# Reading a nanobody interface, one change at a time

The target is a DUF2007 domain-containing protein from unclassified Flavobacteriaceae: MPHNFVLIYRGSLINVMSLSDALSTKGIVPIVKDPQESARLAGFASMTQQQTLWVHKSEEQQALQSLKSLAL

The starting binder is a 120-residue nanobody: QVQLQESGGGLVQPGGSLRLSCAASGLSIKDAAISWYRQAPGKERELVATTFSSPSNTQYADSVKGRFTISRDNAKNTVSLQMNSLKPEDTAVYYCNLETDVYGRFLEYWGQGTQVTVSS

This is the structural model for those sequences.
Amino acid sequence: MPHNFVLIYRGSLINVMSLSDALSTKGIVPIVKDPQESARLAGFASMTQQQTLWVHKSEEQQALQSLKSLAL
Amino acid sequence: QVQLQESGGGLVQPGGSLRLSCAASGLSIKDAAISWYRQAPGKERELVATTFSSPSNTQYADSVKGRFTISRDNAKNTVSLQMNSLKPEDTAVYYCNLETDVYGRFLEYWGQGTQVTVSS
């Protein structure tokens, strides 16, 4: 199947970095993407300051536990 | 190849309800994040709700919490937005958005939009 990463959180850079730090303590290295690139590809001007955080599918359940514990 | 088709928009009175649907073809939504965005005339597009790949993982804009519910049906390859207690400020074109990863390529798809008008 063609997919390795899933998007699990969208939020401010501060919140995304907090989640990234929590995941790092568990040895999970997420991918953080800039929403401005997504808006540009769709032909819209950038509308949001929010970032997306992606993890490998095999790490999704552990990452979701960290997300829930942070109560973002 | 990948297409998103929104439906369910229309004219409704304040306090009414509408249910939007987004049907995806050419790609399974199982591992994708699907969002509804909206854009009112003269305003920037804003995120309304997201359903992530895990069924219990959802996010909502503060302006719609408690009134809107996003849900996904992976078997039908559809996502729905139940919109209750509609207000004039909910008037906008609503767009379906799909975000996924295909072999390390992060891809995004958009529907063409469906108009929701809340007016007395």

Numbering runs sequentially along each chain, not by an antibody scheme. The target site centers on strands carrying F5 through R10, I31, K33 and W54, bordered by the N-terminal loop and a helix bearing K57, E60 and L64. All structures and binding outcomes here are computed, not measured.

Each design alters the parent sequence, meaning the best so far, and only an improvement replaces it. Changes are always in the binder.

## Design 1

In CDR2, S53 touches target V6 and hydrogen-bonds to E60, while S56 grazes target K68. How would binding shift with S to I at position 53 and S to V at position 56?

It would probably weaken greatly, and no reliable pose emerges. Isoleucine cannot replace the hydroxyl's hydrogen bond, a plausible cause, though the valine may contribute.

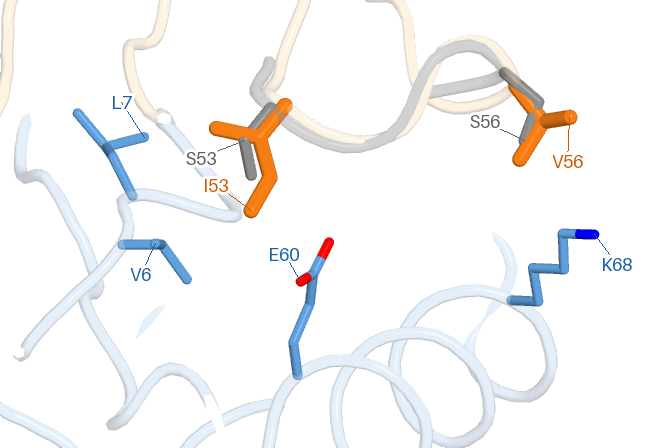
Positions 53 (S to I) and 56 (S to V) near target V6, E60 and K68, with old side chains gray, new ones orange and target residues blue. Here and below, any dashes link polar atoms that lie close in one sampled model; the discussion ignores those that don't recur across predictions.

## Design 2

F52 in CDR2 rests against target L7, I8 and Y9, beside S53 and its bond to E60. Do F to L at position 52 and S to N at position 53 leave affinity intact?

No, predicted affinity drops sharply. The placement becomes uncertain, perhaps because leucine covers less of the strand or asparagine fits poorly beside E60.

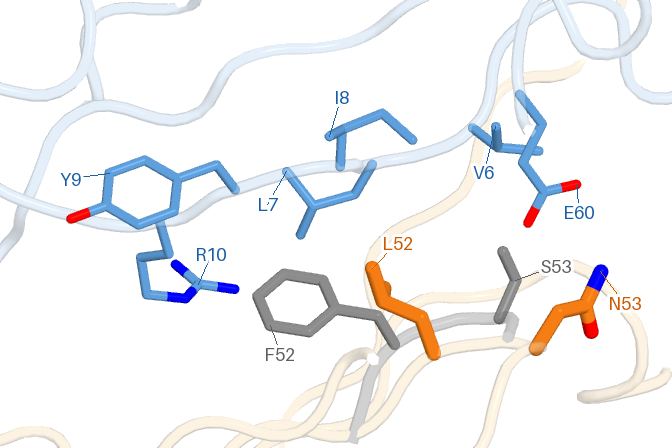
Positions 52 (F to L) and 53 (S to N) near target L7, I8, Y9 and E60.

## Design 3

Binder N57 in CDR2 hydrogen-bonds to the target's I8 backbone and touches L64; F106 in CDR3 lies against target I31, K33 and W54. With N to A at position 57 and F to M at position 106, would the binder lose grip?

Yes, its predicted grip loosens. Methionine keeps the same partners, but alanine loses the hydrogen bond and only brushes L64, making it the likelier culprit. Binder Y103 also loses its backbone bond to target P2.

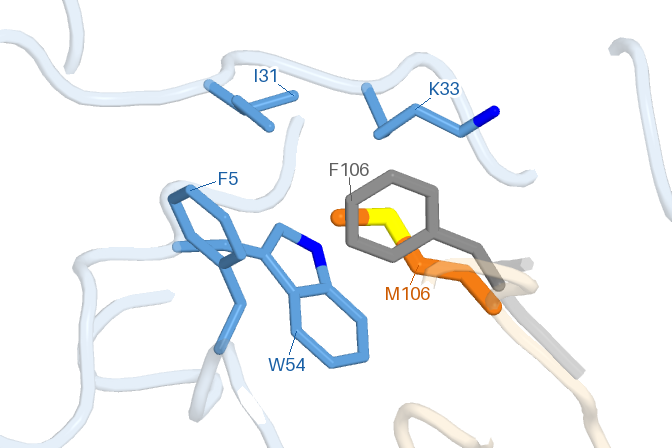
Position 106 (F to M) near target I31, K33 and W54.

## Design 4

D101 in CDR3 hydrogen-bonds to the target's F5 backbone, leans on that residue, and bonds to H3 through its own backbone. Where does D to T at position 101 stand relative to the parent sequence?

It is predicted to fall far behind, with no dependable pose. Threonine's short, branched side chain probably cannot reach the backbone as a carboxylate does.

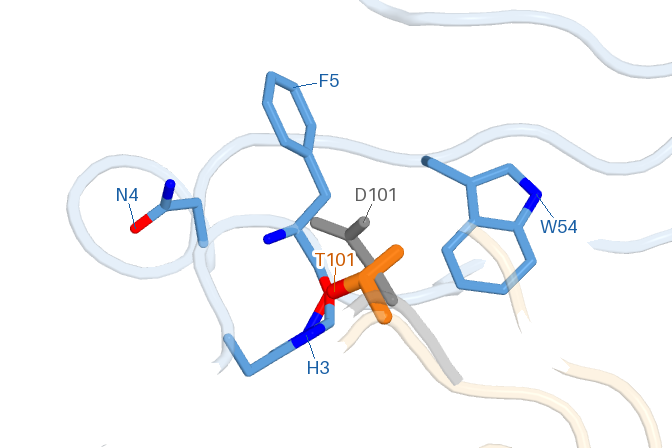
Position 101 (D to T), overlaid on the parent pose near target H3 and F5.

## Design 5

The parent sequence still has D101 bonded to target H3 and F5. If only better binders are worth making, does D to S at position 101 qualify?

It does not; predicted binding plunges and the pose is unresolved. Serine is unbranched, so the shared problem is more likely lost reach or charge.

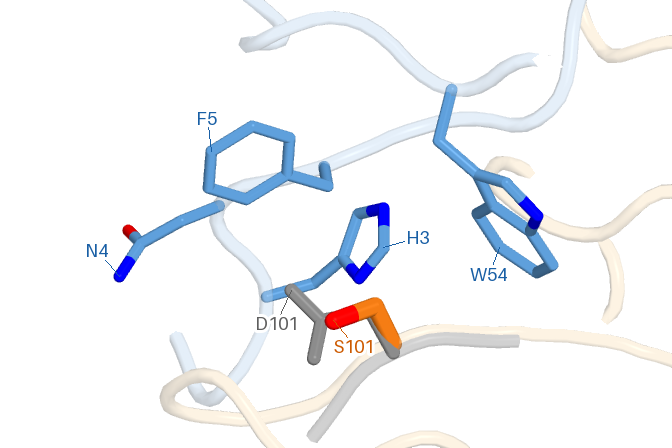
Position 101 (D to S), overlaid on the parent pose near target H3 and F5.

## Design 6

Y103 in CDR3 touches target M1 and P2, with a backbone bond to P2, while F106 covers target I31, K33 and W54. How would binding shift with Y to V at position 103 and F to W at position 106?

It would likely weaken. Valine only skims P2 through N4, and tryptophan misses W54. Binder D31 and D101 lose target H3, and E99 loses L7, suggesting that one or both changes unsettle the loop.

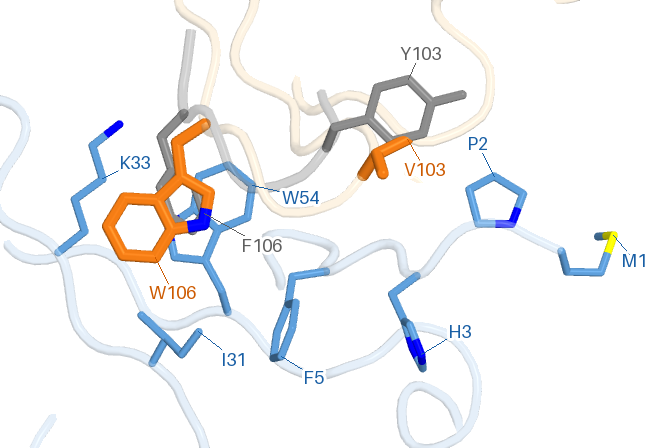
Positions 103 (Y to V) and 106 (F to W) near target P2, I31, K33 and W54.

## Design 7

E99 in CDR3 forms a salt bridge with target R10 and sits against L7 and W54. Does E to Y at position 99 leave affinity intact?

No, computed affinity falls steeply, and no convincing complex forms. The bulky ring probably crowds a space suited to a slim, polar partner for R10.

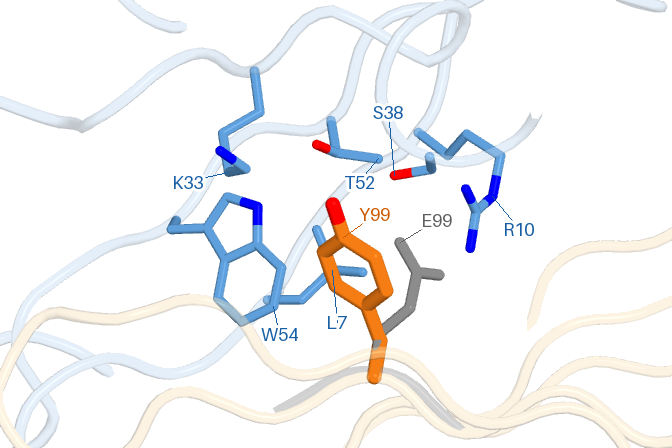
Position 99 (E to Y), overlaid on the parent pose near target L7, R10 and W54.

## Design 8

Binder E99 pairs with target R10, and both it and F106 touch target W54. Would E to I at position 99 with F to Y at position 106 cost the binder its grip?

Yes, the modelled grip loosens greatly, leaving the pose in doubt. Isoleucine offers R10 no polar partner, although tyrosine's added hydroxyl could also interfere.

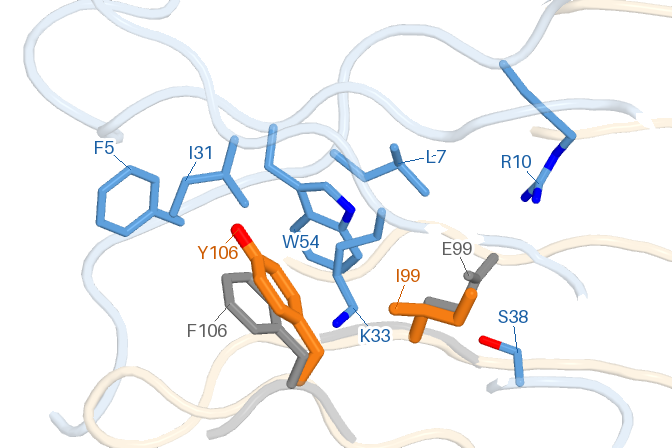
Positions 99 (E to I) and 106 (F to Y), overlaid on the parent pose near target R10, K33 and W54.

## Design 9

Binder Y103 meets the target's N-terminal M1 and P2. Where does Y to M at position 103 stand against the parent sequence?

It lands far behind in predicted binding, without a trustworthy pose. The contacts do not explain so large a loss, since methionine could in principle keep the backbone bond.

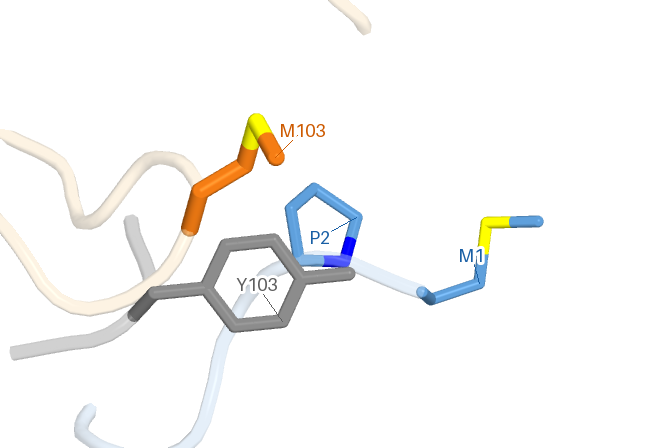
Position 103 (Y to M), overlaid on the parent pose near target M1 and P2.

## Design 10

Binder F106 spans target I31, K33 and W54. Does F to L at position 106 qualify as an improvement?

It does not; expected binding goes far down and no clear pose remains. Leucine may be too short for a patch that phenylalanine and the longer methionine can both span.

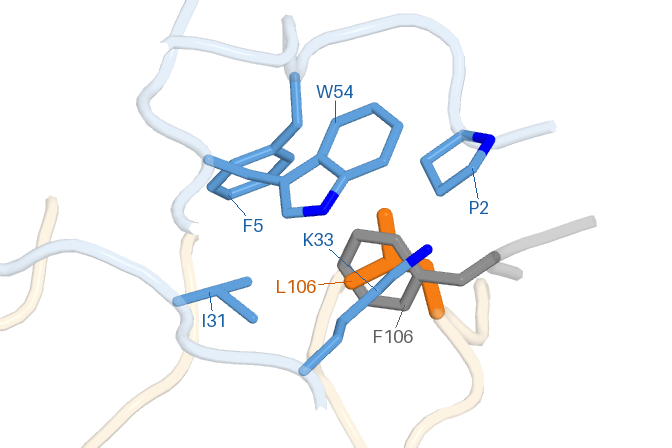
Position 106 (F to L) near target I31, K33 and W54.

## Design 11

S54 in CDR2 hydrogen-bonds through its backbone to target E60. How would binding shift with S to D at position 54?

It would probably strengthen. Aspartate keeps that bond, adds one to target Q61 and settles against L64, gains that seem to outweigh its like charge near E60. Elsewhere, binder E108 gains a bond to target S38, and Y103 loses its bond to P2. This design becomes the parent sequence.

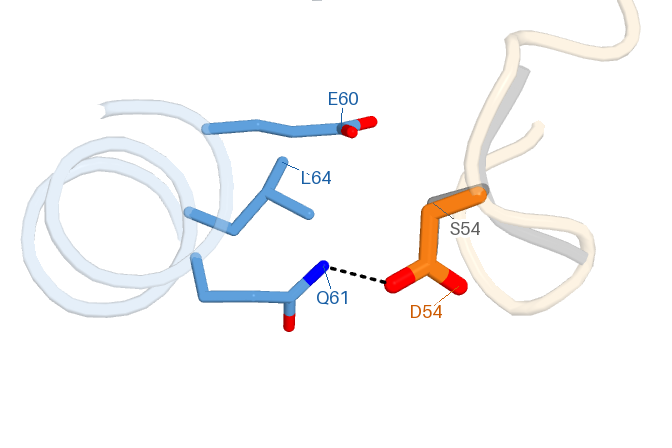
Position 54 (S to D) near target E60, Q61 and L64.

## Design 12

Binder N57 links the target's I8 backbone with L64 on the helix. Does N to K at position 57 leave affinity intact?

No, predicted affinity drops heavily, and the binder finds no settled placement. Lysine likely cannot mimic the compact amide's backbone bond, and target K68 may repel it.

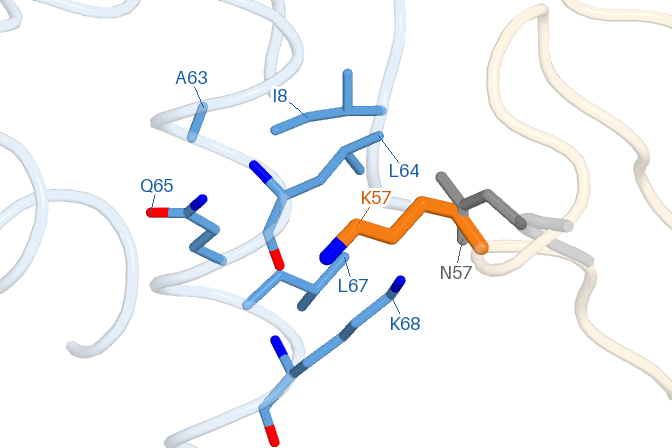
Position 57 (N to K), overlaid on the parent pose near target I8, L64 and K68.

## Design 13

Binder E99 holds its salt bridge to target R10, while G104 in CDR3 grazes target H3. With E to Q at position 99 and G to A at position 104, would the binder lose grip?

No, its predicted grip stays about the same. Glutamine still touches L7 and W54 and hydrogen-bonds to R10, so shape and polarity seem to matter more than charge. Alanine makes no lasting contact, and binder E108 loses its bond to S38. Neither change is kept.

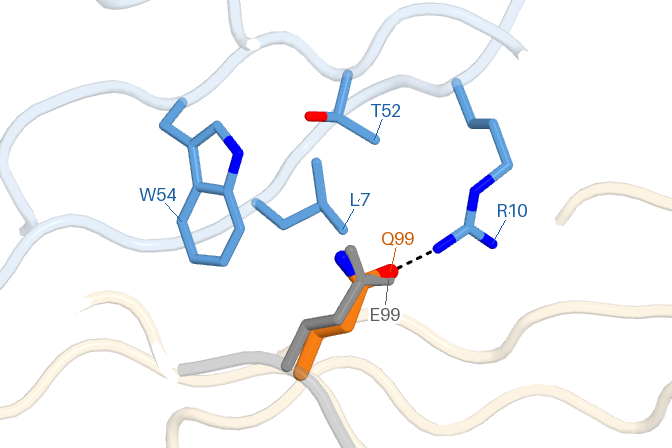
Position 99 (E to Q) near target L7, R10 and W54.

## Design 14

D31 in CDR1 forms a salt bridge with target K57, and F52 covers target L7 through Y9. Where do D to Y at position 31 and F to I at position 52 leave the binder?

It is predicted to trail the parent sequence by far, with no credible pose. Losing the charge pair, the flat ring at 52, or both could be responsible.

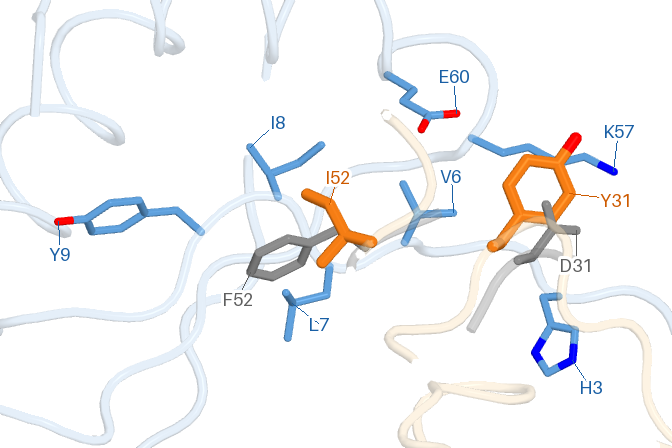
Positions 31 (D to Y) and 52 (F to I) near target L7, I8, Y9 and K57.

## Design 15

In CDR3, D101 touches target F5 and bonds to its backbone, while E108 bonds to target S38. Do D to E at position 101 and E to K at position 108 qualify as an improvement?

They do; predicted binding goes up. Glutamate keeps both F5 interactions and also reaches target W54, while lysine only brushes S38. The added reach is a plausible cause, but neither change is tested alone. Both enter the parent sequence.

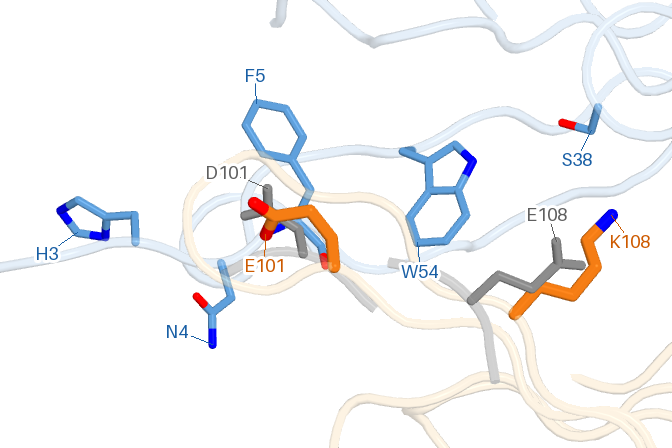
Positions 101 (D to E) and 108 (E to K) near target F5, S38 and W54.

## Design 16

Binder F52 still lies across target L7, I8 and Y9. How would binding shift with F to L at position 52 alone?

It would likely weaken greatly. Leucine keeps L7 and I8 but misses Y9, suggesting that the ring's reach matters. Binder E99 also loses target L7, and a new contact between T100 and target H3 does not compensate.

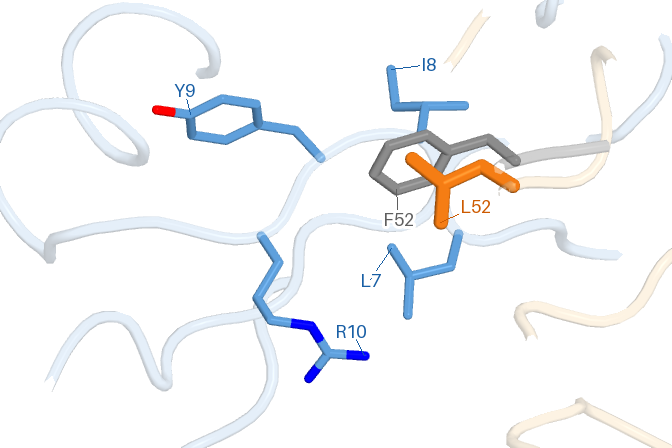
Position 52 (F to L) near target L7, I8 and Y9.

## Design 17

Binder D31 pairs with target K57, and Y103 touches target P2. Do D to Y at position 31 and Y to R at position 103 leave affinity intact?

No, computed affinity falls sharply and the pose becomes unreliable. The tyrosine at 31, shared with design 14, removes a salt bridge and is a natural suspect.

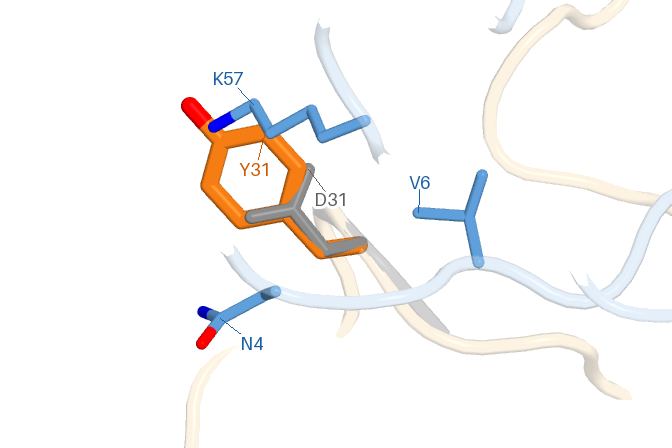
Position 31 (D to Y), overlaid on the parent pose near target V6 and K57.

## Design 18

V102 in CDR3 has no lasting target contact, and Y103 rests on target P2. Would V to I at position 102 with Y to R at position 103 loosen the binder's grip?

No, the predicted grip is about level, and neither change is kept. Isoleucine reaches target H3 and arginine still touches P2. Arginine's tolerance here points further toward position 31 as the problem in design 17.

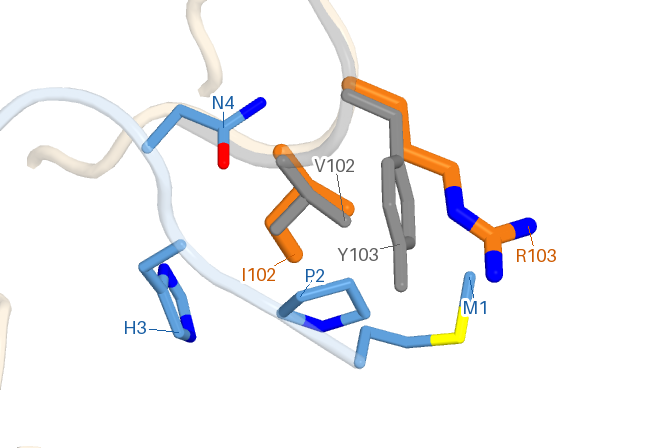
Positions 102 (V to I) and 103 (Y to R) near target P2 and H3.

## What the target favors

The best overall is design 15: QVQLQESGGGLVQPGGSLRLSCAASGLSIKDAAISWYRQAPGKERELVATTFSDPSNTQYADSVKGRFTISRDNAKNTVSLQMNSLKPEDTAVYYCNLETEVYGRFLKYWGQGTQVTVSS

It carries S to D at position 54, D to E at position 101 and E to K at position 108. Its modelled interface is confident, and it is predicted to bind far better than the starting binder.

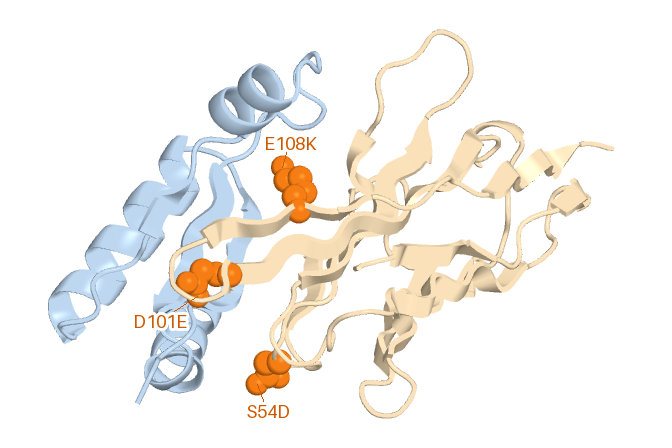
The final complex, with the target pale blue, the binder pale orange and side chains that differ from the start as orange spheres.

The predictions favor phenylalanine at binder positions 52 and 106, covering the target's L7 to Y9 strand and its I31, K33 and W54 patch. They favor asparagine at 57 and a carboxylate at 101 for bonding to the target backbone, and glutamate or glutamine at 99 facing R10. Along the target helix, aspartate at 54 helps, while D31 and S53 appear worth keeping, though neither is changed alone.

The changes to avoid are leucine at 52 or 106, lysine at 57, bulky or nonpolar residues at 99, short hydroxyl side chains at 101, and methionine at 103.